# Tuning a minibinder against a Corynebacterium DUF2199 protein

The target is a DUF2199 domain-containing protein from Corynebacterium, possibly just one domain of it: MKPVHYFCPDCDHPHVGIPAIARIYPDIIAEKIHRALPWRLQVGDDVCRVLYPQPRRSFIRANLDIPVIGETEPLQYGLWVELSEQDFTRYQRYERENIPLVLEGRLANEAPEFPGTFDIPVRLVTRPFPLRPLIHPVEDDNDLWRAYDDGLEDWEAQMRLELSVSVIGAKAA

The starting minibinder is: MTAGEFLQFLRKNRKKYKKQADEFWQLIQENGILLKSVISVDISEEDGRLIFKLLDEDGKRTTFILNLN

Here is the predicted structure of the unmutated complex.
């Protein structure tokens, strides 16, 4: 993939590179974070939770890497995965102990430019701290699984990158 | 159609337009076009050619004509 020009919200200047296509919040948290009560939320960089109303819901930030045909580097997505409360407890314990864990979960975002992917089943595979877990889509009749399994052509990976990040126009170079 | 809808169109037809999708992307890069700034794309097929007409947010129009063979 060719580097793109993009703006980083945290560093107030343009960048050139291949950033991850990232969602800041799980979709349900994004819907609620600016709304009035009664919602009680825990919001962080790697963990989000709905604490009220019941039942509690818990979300983990993770990476989804889609292979790009003929490239060593994948198209990277930063997305959220919902875990059962039991599995969230397992994740917290094993994260602290740095023990590998494989969990079942559900995608907590619609992946950008992959319609219908909200709430699809996924596997979450932990990596040694401080690396975020990896998302493995479960085999199914949807475009995200097919892209993950087949890999993307260069043109598709590049289009997805350009459409999904803030891009500052390239000067003639 | 929008640029997002255009992406979905190309992906759905990726086997049919394999070479043309690649060539389209090369033309985008060569012309310095920011895909995010493209507000509409018209696609037509005529006389063995695939024609892309792009309109950006500044009103600039660009046409690419690609061979289907």
């Amino acid at each position: 993939m060719k580097p793109v020009h993009y703006f980083c919200p945290d560093c107030d200047h343009p960048h050139v590179g291949i950033p991850a296509i990232a969602r800041i919040y799980p979709d349900i948290i994004a819907e609620k974070i600016h709304r009035a009560l009664p919602w009680r939320l825990q919001v962080g960089d790697d963990v989000c939770r709905v604490l009220y109303p019941q039942p509690r819901r818990s979300f983990i930030r993770a990476n989804l890497d889609i292979p790009v045909i003929g490239e060593t580097e994948p198209l990277q997505y930063g997305l959220w995965v919902e875990l059962s409360e039991q599995d969230f407890t397992r994740y917290q314990r094993y994260e602290r102990e740095n023990i590998p864990l494989v969990l079942e979960g559900r995608l907590a975002n619609e992946a950008p430019e992959f319609p219908g992917t909200f709430d699809i089943p996924v596997r979450l595979v932990t990596r040694p701290f401080p690396l975020r877990p990896l998302i493995h889509p479960v085999e199914d009749d949807n475009d995200l699984w097919r892209a993950y399994d087949d890999g993307l052509e260069d043109w598709e990976a590049q289009m997805r990158l350009e459409l999904s990040v803030s891009v500052i126009g390239a000067k003639a170079a | 159609m929008t640029a997002g809808e255009f992406l979905q169109f190309l992906r759905k037809n990726r086997k049919k337009y394999k070479k043309q999708a690649d060539e389209f992307w090369q033309l985008i890069q060569e012309n310095g076009i920011l895909l995010k700034s493209v507000i509409s794309v018209d696609i037509s097929e005529e006389d063995g050619r695939l024609i892309f007409k792009l309109l950006d947010e500044d009103g600039k129009r660009t046409t690419f004509i690609l061979n289907l063979n």

The target site is largely helical. It includes acidic D143, D150, E156 and E162, basic R146 and R160, and hydrophobic W155, M159 and L163, with loops supplying E113, P115, V165 and V167. Edits are always to the binder, and any residue numbered above 69 is the target's.

All structures and outcomes here are computed predictions about the interface, not measurements. Each variant is built on the current lead, initially the starting design, and compared with it.

## 1. R11Y

The starting design has no reliable pose, so R11, in the first helix, has no assignable partners. What happens when it becomes tyrosine?

The variant underperforms in silico and is dropped. Its placement is also uncertain, so contacts cannot say why.

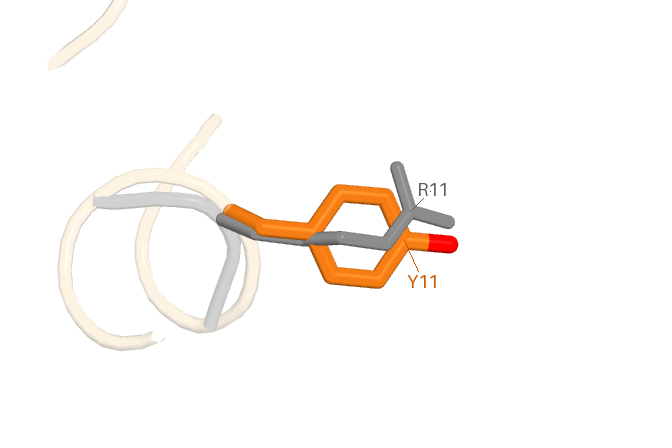
R11Y, with the old binder laid onto the new pose and no target residue near enough to draw; close-ups show old side chains in gray, new ones in orange and target residues in blue. Dashes in these pictures mark polar contacts in a single prediction; the description keeps to bonds found in a majority of the models.

## 2. L7I, V38I and E57K

L7 in the first helix and loop residues V38 and E57 likewise lack known partners. How do two conservative swaps and a charge reversal fare?

The calculation disfavors them. No dependable pose emerges to explain the decline.

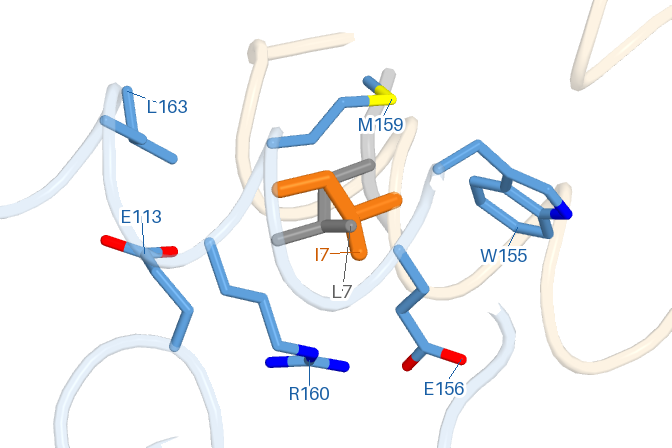
L7I, shown with target W155, M159, R160 and L163.

## 3. D22T

D22 sits in the second helix. What follows from replacing its acid with neutral threonine?

The modelled interface improves, making this the current lead. The binder now has a credible pose, with T22 grazing W155. So light a contact explains little, though shedding a negative charge may help near this acidic site.

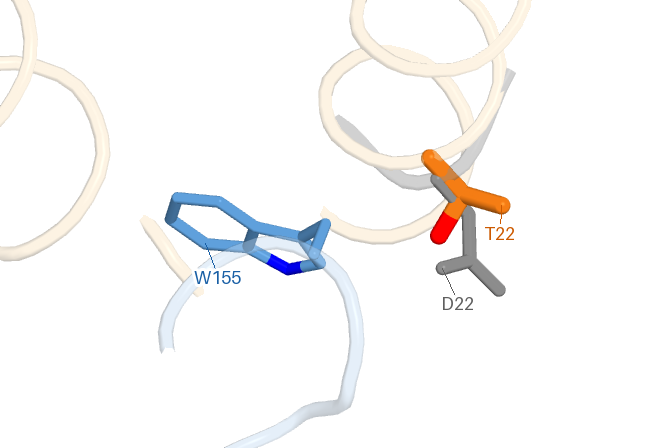
D22T beside target W155.

## 4. L7I, K18R and L34D

L7 lies against E113, M159, R160 and L163, second-helix K18 brushes E153, and loop residue L34 meets G169. What do these edits do together?

Predicted affinity decreases sharply, and the pose becomes unreliable. Putting an acid in place of hydrophobic L34 is a plausible cause, but it is not tested alone.

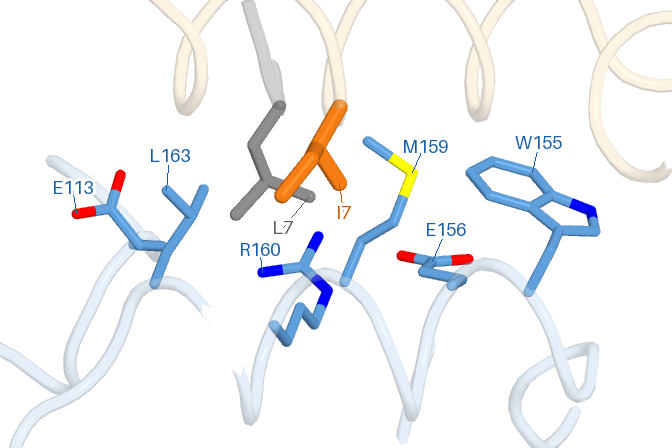
L7I, with target E113, M159, R160 and L163.

## 5. Q8L

First-helix Q8 hydrogen-bonds to the backbone of E113 and rests on P115. How does leucine compare?

The predicted effect is neutral, so Q8 stays. Leucine keeps the P115 contact but cannot make the hydrogen bond. Elsewhere, R14 pairs with D150 and K36 reaches V165, while L34 leaves G169. These shifts may cancel out.

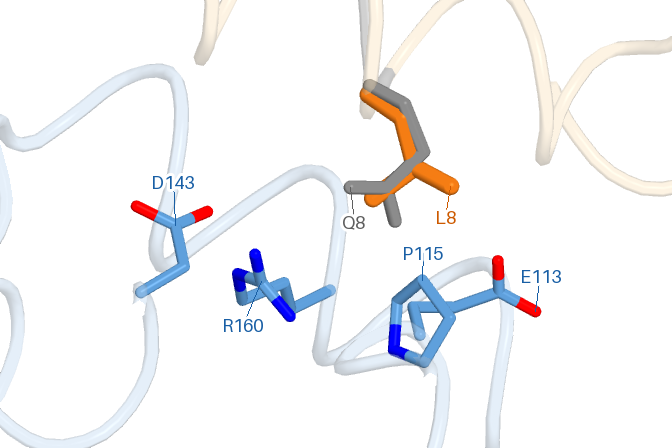
Q8L near target E113 and P115.

## 6. R11Y

In the current lead, R11 forms salt bridges with D143 and E156 and touches A147, while lying near the like-charged R160. What does tyrosine do in this setting?

The modelled interface deteriorates severely, leaving no trustworthy pose. A neutral ring cannot form those salt bridges, which probably help anchor the first helix.

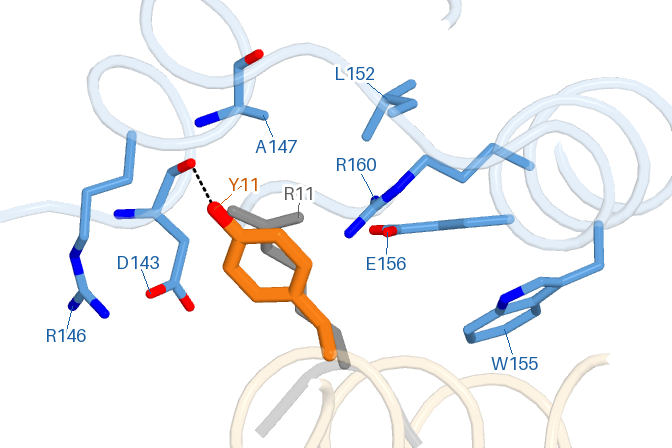
R11Y among target D143, A147, E156 and R160.

## 7. G4T, L7I and I65T

First-helix G4 skims E113 and L163, L7 contacts E113, M159, R160 and L163, and third-strand I65 has no lasting target contact. How does this combination perform?

It outperforms the current lead in silico, and all three edits carry forward. T4 hydrogen-bonds to E113, which glycine has no side chain to do, and I7 trades E113 for E156. A3 reaches L163, while R11 swaps its D143 salt bridge for one with D150 and moves away from R160. The new hydrogen bond may contribute, but the credit cannot be divided.

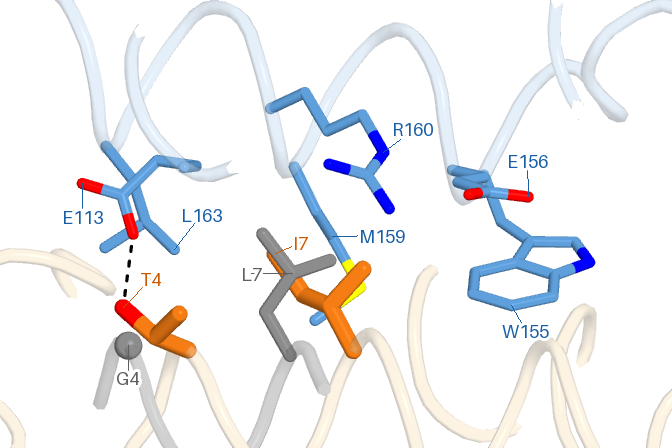
L7I and G4T, with target E113, E156, M159 and L163.

## 8. Q8L, K12R and I51V

Q8 now only brushes E113, P115 and D143. Neither first-helix K12 nor second-strand I51 holds a steady target contact. What comes of editing all three?

Predicted affinity increases, and the variant becomes the current lead. L8 settles against P115 and D143, and R12 forms a salt bridge with D143. Since Q8L alone was neutral earlier, arginine's reach toward that acid is a reasonable, unproven explanation.

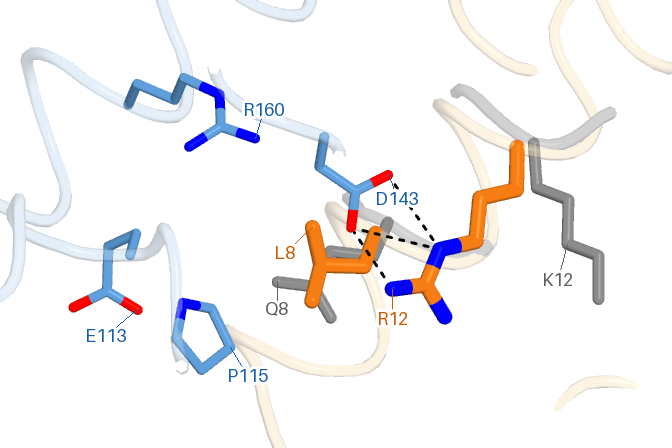
Q8L and K12R near target P115 and D143.

## 9. A3P, S37T and R49H

A3, at the start of the first helix, touches L163. S37 in a loop and R49 in the second strand have no persistent target partners. Does this set change anything?

The calculation favors it, so all three edits are kept. P3 still touches L163, and T37 and H49 gain no steady partners. Proline often suits the start of a helix, but the contacts do not account for the gain.

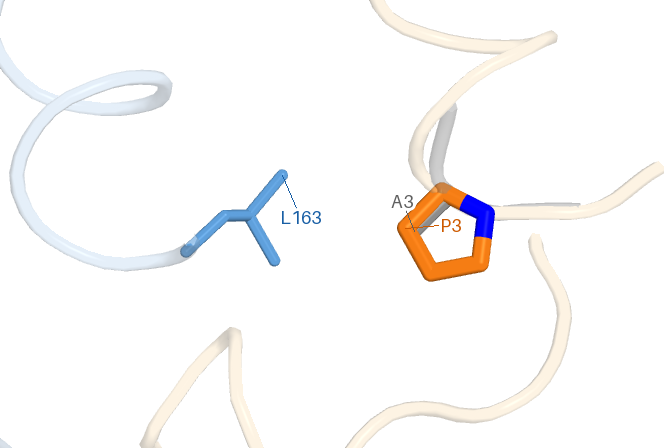
A3P beside target L163.

## 10. P3A, F6L and I7L

Along the first helix, P3 meets L163, F6 meets M159, and I7 meets M159, R160 and L163. What happens when two positions revert and the aromatic ring becomes leucine?

The predicted effect is positive, giving a new current lead. A3 only grazes L163, L6 keeps M159, and L7 adds E113. L10 gains M159 and R11 bridges to D143 again, although T4 loses P115 and L8 loses D143. The leucines may fit together better around M159, though no edit is isolated.

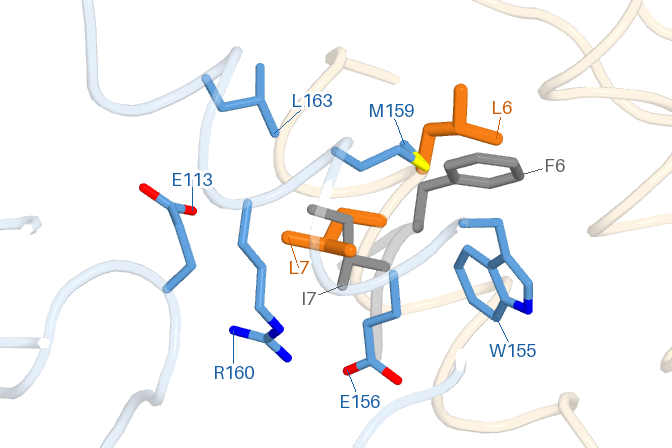
I7L and F6L, with target E113, M159, R160 and L163.

## 11. R11I

R11 bridges D143 and E156 and touches A147, with R160 close by. How does a branched hydrophobic side chain fare here?

This variant underperforms in silico. I11 touches only E156, while T4 and L7 lose packing on E113 and L8 leaves P115. Losing the salt bridges seems to loosen the helix.

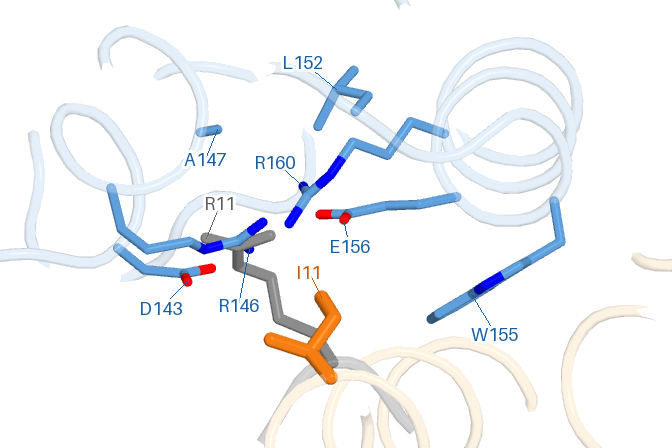
R11I among target D143, A147 and E156.

## 12. A3M, R11E and L34F

A3 skims L163, R11 pairs with two acids beside R160, and L34 rests on V167. What do a charge reversal and two larger hydrophobic residues bring?

Predicted affinity falls steeply. E11 forms salt bridges with R146 and R160 but lies near acidic E156. M3 reaches M159 and L163, whereas F34 has no stable partner, and L6 and L10 both lose M159. The new charge pairs may not offset that lost packing, though any of the edits could be responsible.

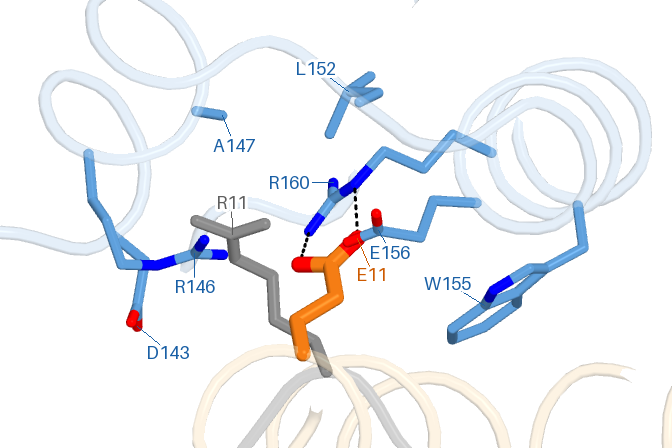
R11E with target R146, E156 and R160.

## 13. E30A

E30, in the second helix, makes no consistent target contact. Does trimming it to alanine matter?

The predicted effect is negative, and E30 stays. A30 has no steady partner either, so the contacts leave this unexplained.

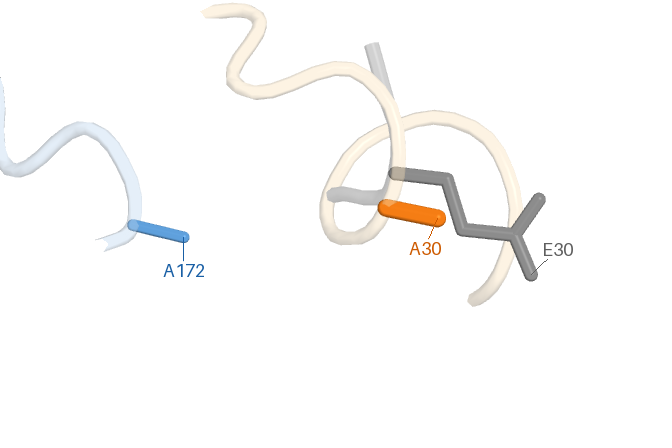
E30A, shown with target A172.

## 14. T4K, Q29M and L34Y

T4 hydrogen-bonds to E113, second-helix Q29 hydrogen-bonds to E162, and L34 touches V167. What is the net effect of replacing them?

The modelled interface is about as good as before, and the current lead stands. K4 forms a salt bridge with E113 and touches L163. M29 loses E162, Y34 packs against it, and L35 slips off L163. Gains and losses may balance.

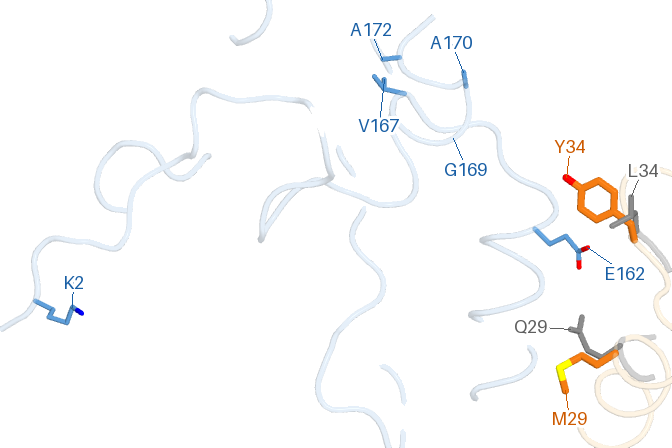
L34Y and Q29M, with target E162 and V167.

## 15. L10M, A21E and L34Y

First-helix L10 contacts W155 and M159, second-helix A21 lies against W155, and L34 meets V167. How does this trio fare?

It is strongly disfavored by the calculation, and the binder's placement becomes uncertain. L34Y was tolerated in the previous combination, so suspicion falls on the other two. Glutamate in particular would crowd a charge against the W155 ring.

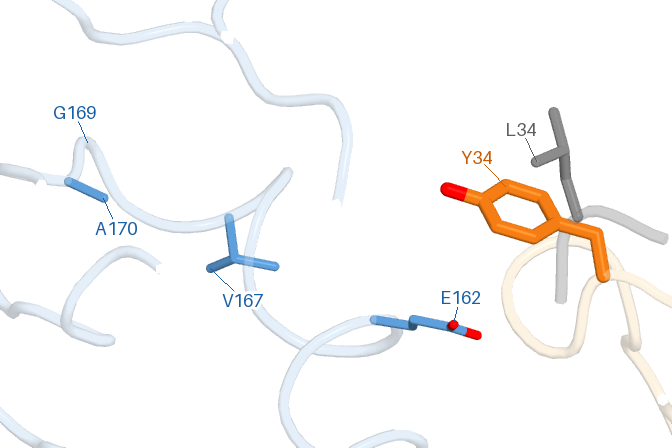
L34Y near target E162, V167 and G169.

## 16. T4R, R11W and V51I

T4 bonds to E113, R11 bridges D143 and E156, and V51 has no regular target partner. What happens when all three grow?

The variant underperforms by a wide margin in silico. R4 pairs with E113 and R12 with D143. W11 hydrogen-bonds to D143 and also touches R146, A147, L152 and E156, but forms no salt bridge. Broader contact probably cannot replace the charge at position 11, consistent with the single edits there.

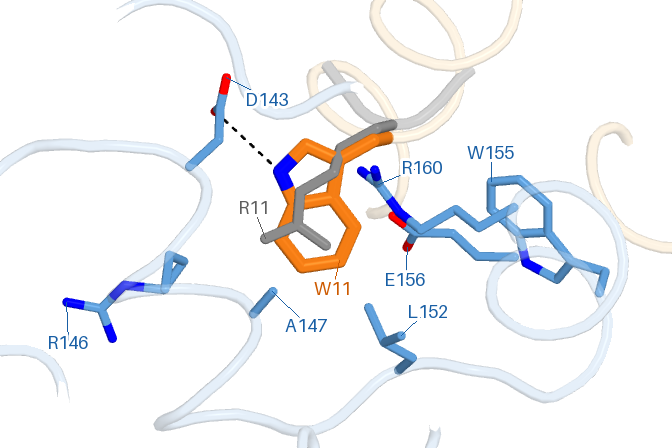
R11W among target D143, R146, A147, L152 and E156.

## 17. L35Q

Loop residue L35 sits against M159 and L163. What does a polar side chain of similar size do?

The modelled interface deteriorates greatly. Q35 holds no steady contact, L10 loses M159, and K36 loses both L163 and its hydrogen bond to the V165 backbone. Leucine likely secures this loop on a hydrophobic patch that suits an amide poorly.

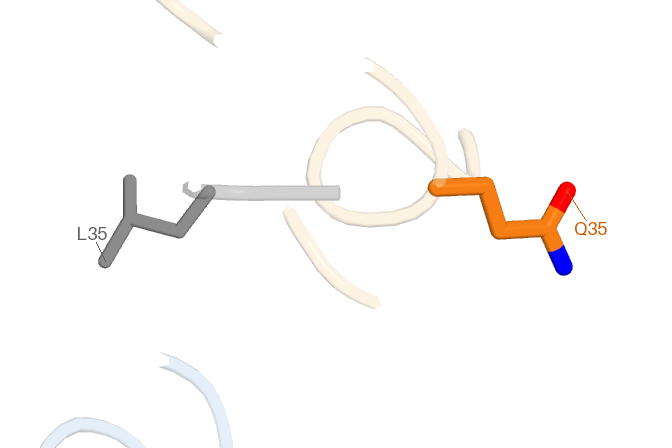
L35Q, with the old binder laid onto the new pose and no target residue near enough to draw.

## What the predictions favor

The best design overall is variant 10: MTATELLLFLRRNRKKYKKQATEFWQLIQENGILLKTVISVDISEEDGHLVFKLLDEDGKRTTFTLNLN

It carries G4T, F6L, Q8L, K12R, D22T, S37T, R49H, I51V and I65T. It far outperforms the start in silico and has a confidently predicted interface.

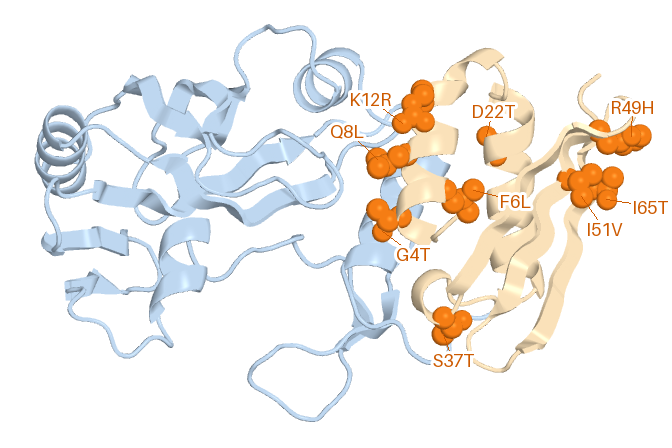
The final complex, with the target in pale blue, the binder in pale orange and side chains that differ from the start as orange spheres.

The predictions favor hydrophobic cover over target W155, M159 and L163. Binder L6, L7, L10 and L35 gather around M159, while small A21 and aromatic W25 lie against W155. At the edges, L8 meets P115 and L34 meets V167.

Polar contacts surround this core. Binder position 11 favors arginine, bridging target D143 and E156; every variant replacing it does worse in silico. T4 hydrogen-bonds to E113, where lysine is also tolerated in one combination. Q29 bonds to E162, and K36 to the V165 backbone.

The calculations argue most directly against losing the positive charge at 11, making 35 polar, or trimming E30 to alanine. Acids at 21 and 34 also look risky, though that evidence comes only from combined edits.